# Nanobody mutations at the GrpE interface

The target is protein GrpE from Blochmanniella floridana.

Target sequence: MIDNNKHNQDINASSANTIKKDELSESACKIDSIIDPKDDQIIQLQIQLAQIKEHERNTILRLKAEIENIQRRNIQEIEKAHKFALDRFVSELLPVIDNLERTLGIIDRSNTTLSAIIEGIDLTLKSFLDTVYKFGVKSIHEIHIPFNPEIHQAISTMESEKYESNQVLTIVQKGYSLNGRLVRPAMVIVAKSKS

Starting nanobody, numbered sequentially along the chain: QLQLVESGGGLVQAGGSMRLSCAASGTNPNTLVGWHRQAPGKQRELVARIFKDITEYDDSVKGRFTISRDNTKNTVYLQMNSLKVEDTAVYYCAAIDLGLGGTNYDKFDYWGQGTQVTVSS

Predicted starting complex, target first:
Amino acid sequence: MIDNNKHNQDINASSANTIKKDELSESACKIDSIIDPKDDQIIQLQIQLAQIKEHERNTILRLKAEIENIQRRNIQEIEKAHKFALDRFVSELLPVIDNLERTLGIIDRSNTTLSAIIEGIDLTLKSFLDTVYKFGVKSIHEIHIPFNPEIHQAISTMESEKYESNQVLTIVQKGYSLNGRLVRPAMVIVAKSKS
Amino acid sequence: QLQLVESGGGLVQAGGSMRLSCAASGTNPNTLVGWHRQAPGKQRELVARIFKDITEYDDSVKGRFTISRDNTKNTVYLQMNSLKVEDTAVYYCAAIDLGLGGTNYDKFDYWGQGTQVTVSS
Repeated sequence: MIDNNKHNQDINASSANTIKKDELSESACKIDSIIDPKDDQIIQLQIQLAQIKEHERNTILRLKAEIENIQRRNIQEIEKAHKFALDRFVSELLPVIDNLERTLGIIDRSNTTLSAIIEGIDLTLKSFLDTVYKFGVKSIHEIHIPFNPEIHQAISTMESEKYESNQVLTIVQKGYSLNGRLVRPAMVIVAKSKS
Repeated sequence: QLQLVESGGGLVQAGGSMRLSCAASGTNPNTLVGWHRQAPGKQRELVARIFKDITEYDDSVKGRFTISRDNTKNTVYLQMNSLKVEDTAVYYCAAIDLGLGGTNYDKFDYWGQGTQVTVSS
């Protein structure tokens, strides 16, 4: 890189540099003796170099901003991927929960002979649920609320004298979400109008 | 294996009462149970169904028939009051497990043999 800090001040014999070229076949000899054609070429190259440096600086700043934008987007995508990485795994675990709940629903809880086994299954289900809840899983099991097709799937309708039409009467199979994203809708029976 | 056995049918006079029983072994809390009937020369029709505590009745029997469930005996009952000659039919118990997925939630997969109910004038 040529050092541009050298000033043209040592061209003091060229104090008449304010009038250039054209008028100049006769005067040009005098002006030419003051302004060396190589010195004019050096000035033009210095201007071009300064313009290239400014362009390069602006390009670098633009690229740095673009890199920061890409990095910001990448961090957001990584966070999204971590938040929902378990989506398929949780979906595959739901039948285990369903089967434990179905088993508990069949058992005669008044049978004192099986009480230790029943308690063991209850504790296993509770431990399983507590574990998946730590990872952002939530159950969808609320009844007597308006049917919401975003979280519920109606598998049948039945008349109800107590509850309004289009309300969830009961849960057939619990739904689940992971960090606010639906993994499985709750399968419900919905109240229908009397006709 | 879900098995359904009806009992309690027979002859009764109009205005009388009768209680049908459906012994349902192998059910679970997601089992929907229904009573159907088929009159001579007619198609089989749903009379009543029960899922947990939720009941539904055909208009022709509302106020006269009551469906109920005893989970300790695995039995579903149809209490029929104020019987009419038009209630004469073979009564079938039927069931479906709603928890098994699929697209046929309106069809009953399991059927009993039926019990005859005859209402005389």

All structures and binding effects here are computed predictions rather than laboratory measurements.

## The CDR1 and CDR2 contacts

Q: I'm worried that P to Y at position 29 of the binder might wreck binding. Should I be?

A: Yes, binding is predicted to worsen. In CDR1, P29 rests against target G105, while the tyrosine variant has no reliable placement on the target. A large aromatic ring may fit poorly against this helix. The starting nanobody remains the best design so far.

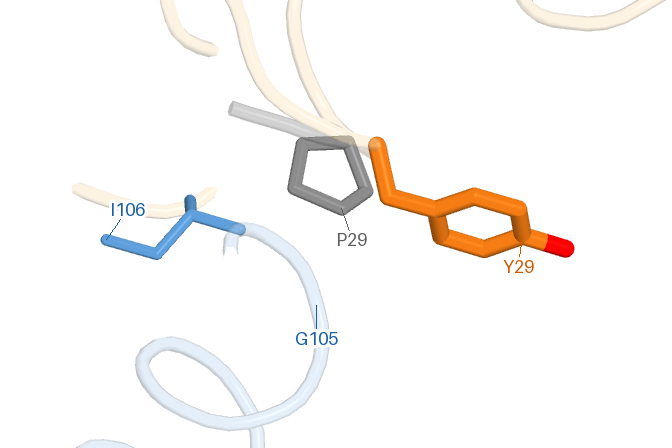
P to Y at position 29, with the old side chain in gray, the new one in orange and target G105 and I106 in blue. In every panel, a dashed line is a polar contact in that particular model; the text goes by what most predictions agree on, which may be fewer bonds.

Q: Would P to I at position 29, together with I to V at position 96, make binding worse or better?

A: Much worse, according to the prediction, so neither is kept. Binder P29 touches target G105, whereas I96 in CDR3 has no consistent target contact. The double mutant cannot be placed with confidence, and this step does not separate the two effects.

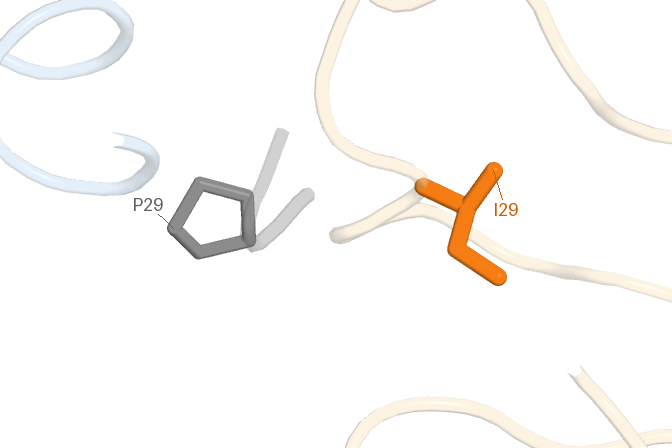
P to I at binder position 29.

Q: Might the variant with K to T at position 52 be expected to bind more poorly?

A: Yes, far poorer binding is expected, and K52 stays. This CDR2 lysine forms a hydrogen bond to the backbone of target I171. Threonine may be too short to reach the same partner, which could explain why the variant finds no convincing pose.

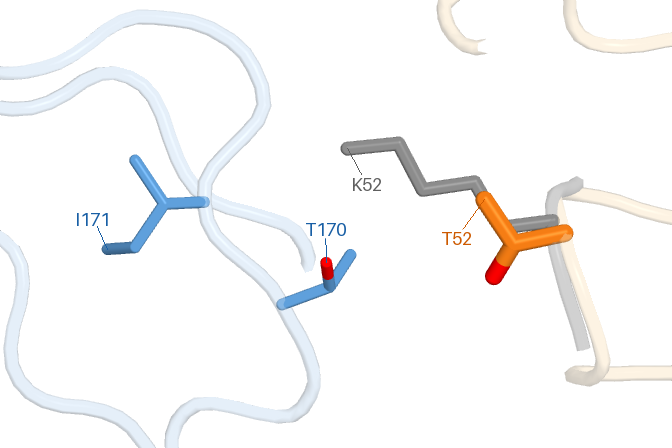
K to T at position 52, with target T170 and I171.

Q: Should I worry that R to H at position 49 might harm binding?

A: Yes, predicted binding is weaker, so R49 stays. The arginine hydrogen-bonds to the backbone of target T157 and lies against M158, although it also sits near the target's positive K192. With histidine the pose is uncertain, perhaps because the shorter side chain cannot supply both contacts.

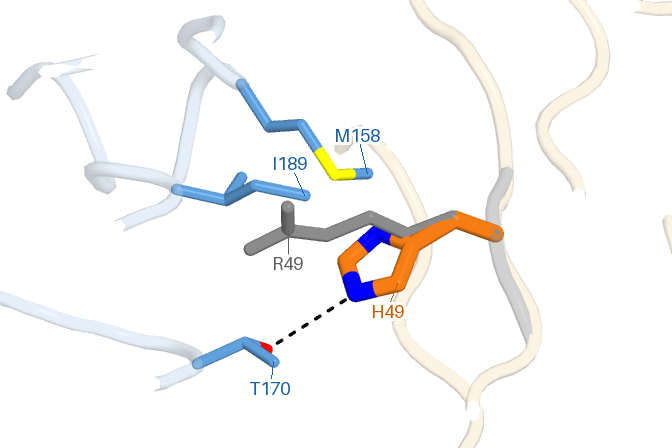
R to H at position 49, with target M158, T170 and I189.

Q: Hypothetically, would N to L at position 28 plus P to I at position 29 weaken or strengthen binding?

A: Neither: predicted binding is about the same, and the pair is set aside. Binder N28 grazes target R102 and I106, while L28 has no lasting contact. I29 keeps target G105 and adds I106. Binder T27, T72 and L100 pick up target I106, D108 and Q173, respectively, but E56 stops packing against target E159 and Y105 leaves target I155. These gains and losses may cancel. Isoleucine at position 29 is evidently tolerated in this combination.

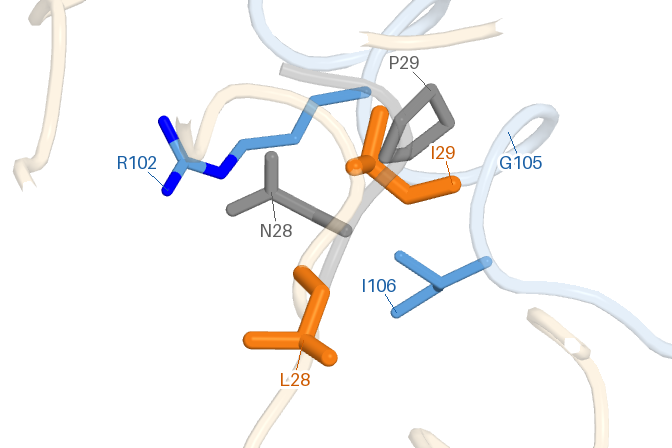
N to L at position 28 and P to I at position 29, with target R102, G105 and I106.

## CDR2 and the other loops

Q: Might E to H at position 56 with L to M at position 98 give poorer binding?

A: Yes, much poorer binding is expected, and both are dropped. Binder E56 lies against target M158 and E159, hydrogen-bonds to the E159 backbone and forms a salt bridge with K192. Binder L98 covers the hydrophobic target residues I155 and V172. The variant has no dependable pose, and either mutation could be responsible.

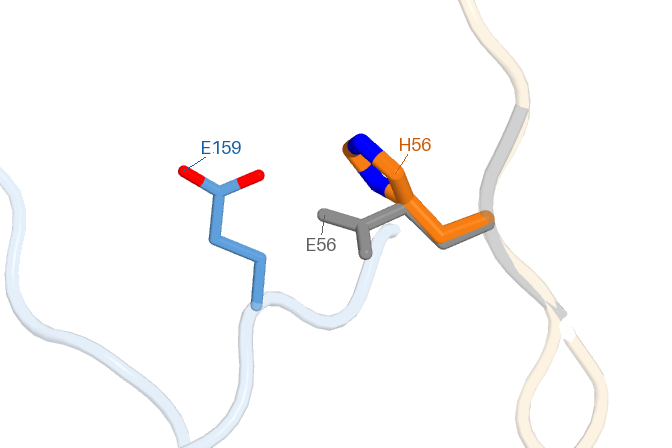
E to H at position 56, with target E159.

Q: Is there reason to fear I to V at position 54 combined with N to D at position 104?

A: No, the pair seems to leave predicted binding alone, and it is not carried forward. Valine touches the same target residues as isoleucine: M158, L169 and T170. Neither side chain at position 104 makes a steady contact. Binder N28 gains target R102, T103 gains target I155, and Y105 moves from target I155 to S156, while E56 loses its packing against target E159.

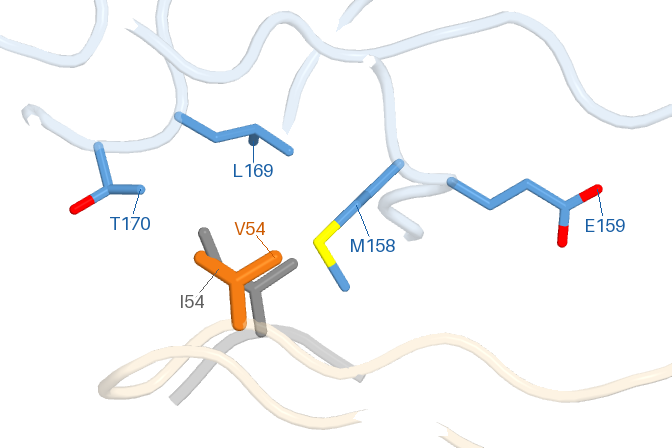
I to V at position 54, with target M158, E159, L169 and T170.

Q: Would the binder fare worse or better with K to H at position 52 and E to Y at position 56?

A: Far worse in the prediction, with no trustworthy pose, so both are discarded. The pair replaces the residues that bond to the backbone of target I171 and E159, and removes the negative charge facing target K192. Losing these polar links is a plausible cause, though each mutation's share is unknown.

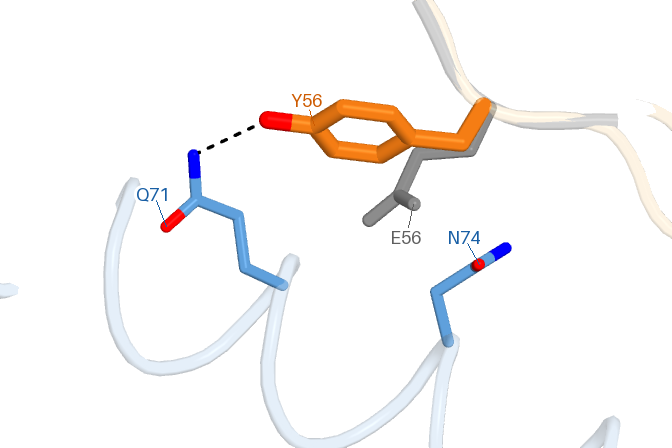
E to Y at position 56, with target Q71 and N74.

Q: Might N to V at position 30 and L to Q at position 100 be expected to reduce binding?

A: Yes, poorer binding is expected, and neither is retained. Binder N30 sits against target V172 and hydrogen-bonds to its backbone, while L100 only brushes target R102. Valine's side chain cannot form hydrogen bonds, which may matter, but the variant's placement is unclear and neither mutation is tested alone.

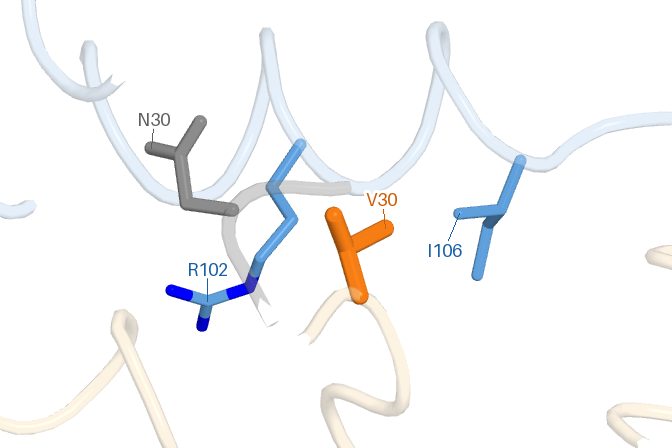
N to V at position 30, with target R102 and I106.

Q: I'm concerned that R to I at position 49 might spoil binding. Should I be?

A: Yes, binding is predicted to decline, and arginine stays. Isoleucine removes the like charge near target K192 but offers no side-chain hydrogen bond to target T157, and no clear pose emerges. Together with the histidine result, this suggests that arginine's reach and bonding outweigh the repulsion.

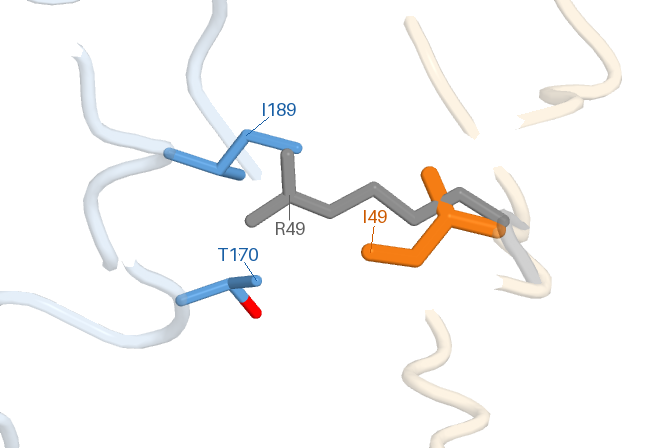
R to I at position 49, with target T170 and I189.

## CDR3 and the target's strand surface

Q: Hypothetically, would E to I at position 56 with Y to L at position 105 hurt or help?

A: It is predicted to hurt greatly, so the pair is rejected. Isoleucine cannot reproduce the salt bridge to target K192, and leucine replaces a ring that rests on target I155. The new pose is unreliable. All three variants lacking E56 fare much worse, although each carries a second mutation.

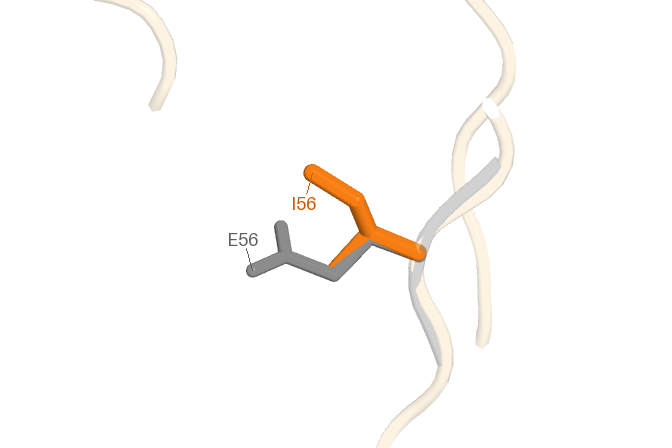
E to I at binder position 56.

Q: Might L to M at position 32 together with G to L at position 99 bind the target more poorly?

A: No, it is predicted to bind far better, and it becomes the best design so far. Binder G99 hardly reaches target V172, whereas L99 nestles against V172, Q173 and M187. Binder L32 has no steady contact, and M32 lightly touches target M158 and I189. Covering a largely hydrophobic patch with leucine is a plausible benefit, but the gain belongs to the pair.

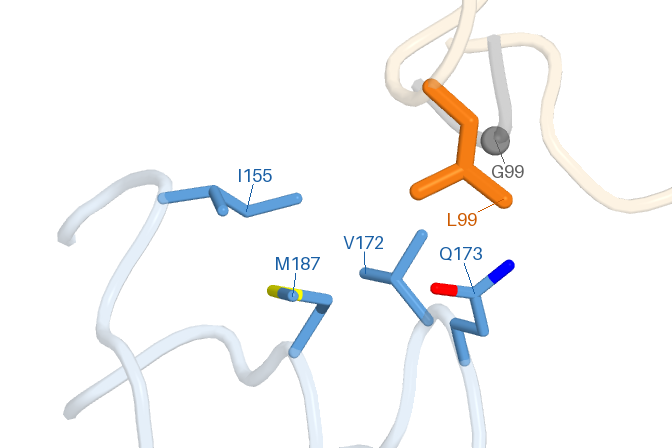
G to L at position 99, with target I155, V172, Q173 and M187.

Q: Should I worry about making I to V at position 54 on its own in this design?

A: No, it is predicted to enhance binding slightly, and V54 joins the best design so far. Both side chains contact target M158, L169 and T170. The smaller one appears sufficient, although the contacts do not explain its edge.

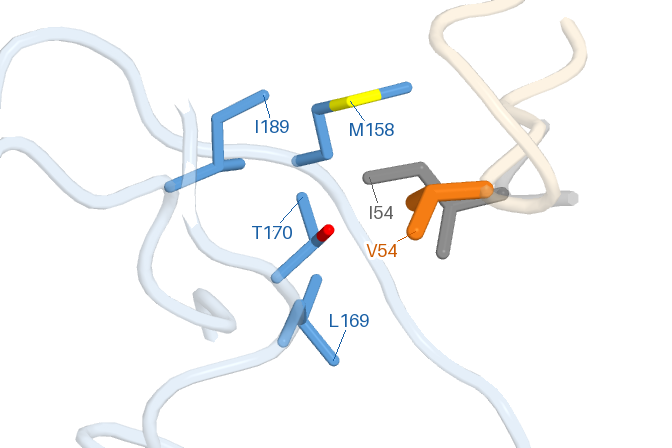
I to V at position 54, with target M158, L169, T170 and I189.

Q: Would Y to F at position 105 make this binder worse or better?

A: Neither, by prediction, so Y105 stays. Tyrosine now lies against target I155 and S156, and phenylalanine keeps only I155. Meanwhile, binder D106 gains a hydrogen bond to target S156, and binder N28 meets target R102. The tyrosine hydroxyl seems dispensable.

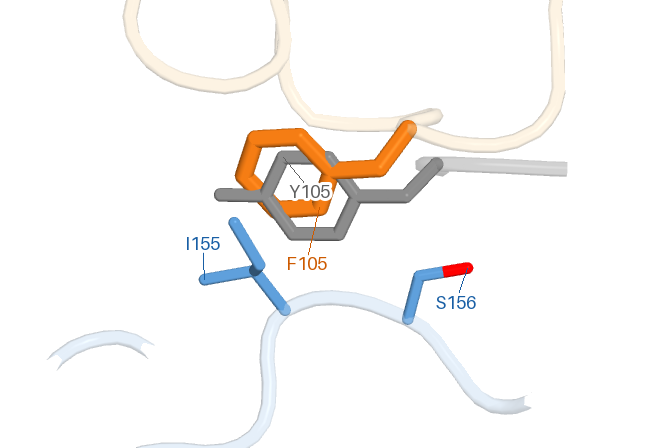
Y to F at position 105, with target I155 and S156.

Q: Might poorer binding follow from L to Y at position 99 plus Y to L at position 105?

A: Yes, poorer binding is expected, and neither is kept. Binder Y99 touches target R102 in place of leucine's V172, Q173 and M187. Binder L105 keeps target S156 and trades I155 for I189. Although binder N30 gains a hydrogen bond to the backbone of target V172, R49 loses its bond to target T157, P29 leaves target R102 and M32 leaves target M158. Together the mutations may shift how the nanobody sits.

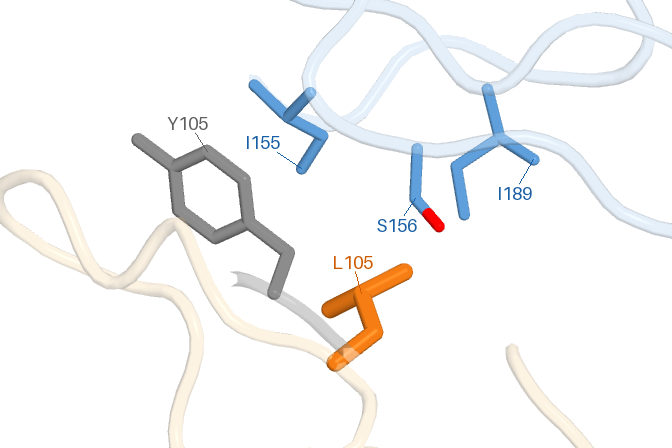
Y to L at position 105, with target I155, S156 and I189.

## CDR1 and CDR3 side chains

Q: I'm worried about M to V at position 32 with L to F at position 98. Should I be?

A: Yes, binding is predicted to worsen sharply, so M32 and L98 stay. In the best design so far, M32 leans on target M158, and L98 on target I155 and V172. The variant cannot be positioned reliably. Valine may be too short or phenylalanine too bulky, but this step cannot tell which.

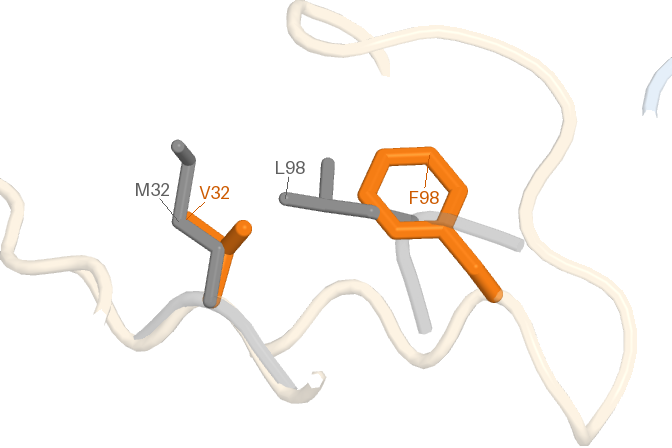
M to V at binder position 32 and L to F at position 98.

Q: On the current design, would N to L at position 28 and P to I at position 29 make binding worse or better?

A: Slightly better in the prediction, and both enter the best design so far. Binder P29 contacts target R102 and I106, and I29 adds G105. Binder T72 also gains target D108, while L28 gives up asparagine's faint touch on target R102. Fuller coverage of the helix may help. The same pair is neutral in the starting nanobody, so its small benefit seems to depend on the surrounding sequence.

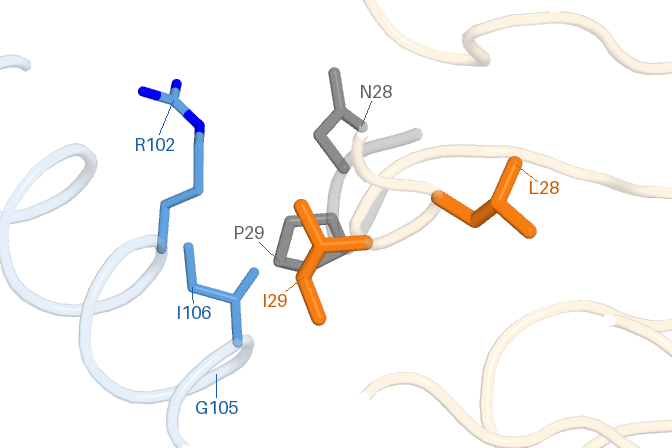
N to L at position 28 and P to I at position 29, with target R102, G105 and I106.

Q: Might the variant with L to Q at position 99 be expected to bind less well?

A: Yes, weaker binding is expected, and L99 stays. Glutamine touches target V172 and hydrogen-bonds to its backbone, but loses Q173 and M187. Binder I29, M32 and V54 also lose target R102, M158 and L169, respectively. New contacts, including a salt bridge from binder D97 to target R102, apparently fail to compensate. This single mutation suggests that position 99 gains more from nonpolar packing than from a hydrogen bond.

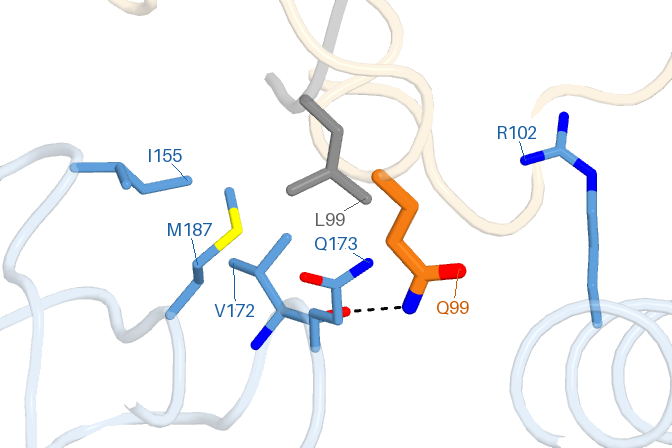
L to Q at position 99, with target R102, I155, V172, Q173 and M187.

## The whole interface

The best design overall carries L28, I29, M32, V54 and L99. It is predicted to bind far better than the starting nanobody, with moderate confidence in the modelled interface.

Final sequence: QLQLVESGGGLVQAGGSMRLSCAASGTLINTMVGWHRQAPGKQRELVARIFKDVTEYDDSVKGRFTISRDNTKNTVYLQMNSLKVEDTAVYYCAAIDLLLGGTNYDKFDYWGQGTQVTVSS

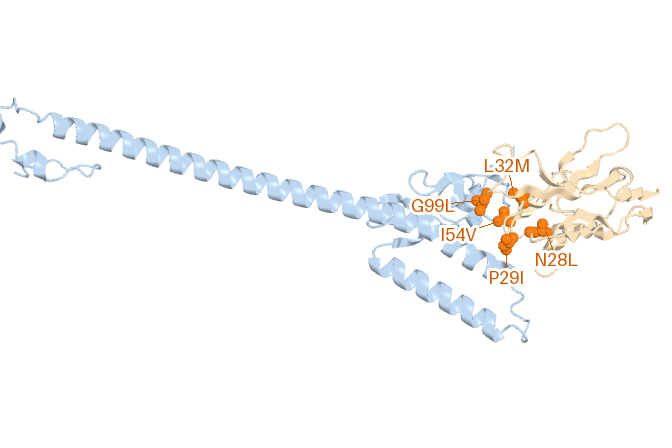
The final complex, with the target in pale blue, the binder in pale orange and side chains that differ from the start as orange spheres.

The predictions favor a hydrophobic center on and around the target's strands. Binder L98 and L99 cover target I155, V172, Q173, M187 and I189. Binder F51, never varied, lies on target T170, V172 and I189, while M32 and the small V54 meet target M158. At the edges, I29, introduced with L28, suits the target helix, and position 105 accepts tyrosine or phenylalanine.

They also favor keeping the polar residues R49, K52 and E56, which bond to the target's backbone, with E56 also pairing with target K192. The changes to avoid are shorter side chains at positions 49 and 52, tyrosine at 29 and glutamine at 99. Replacing N30, E56 or L98, or placing valine at 32, tyrosine at 99 or leucine at 105, also looks unfavorable, though that evidence comes only from paired mutations.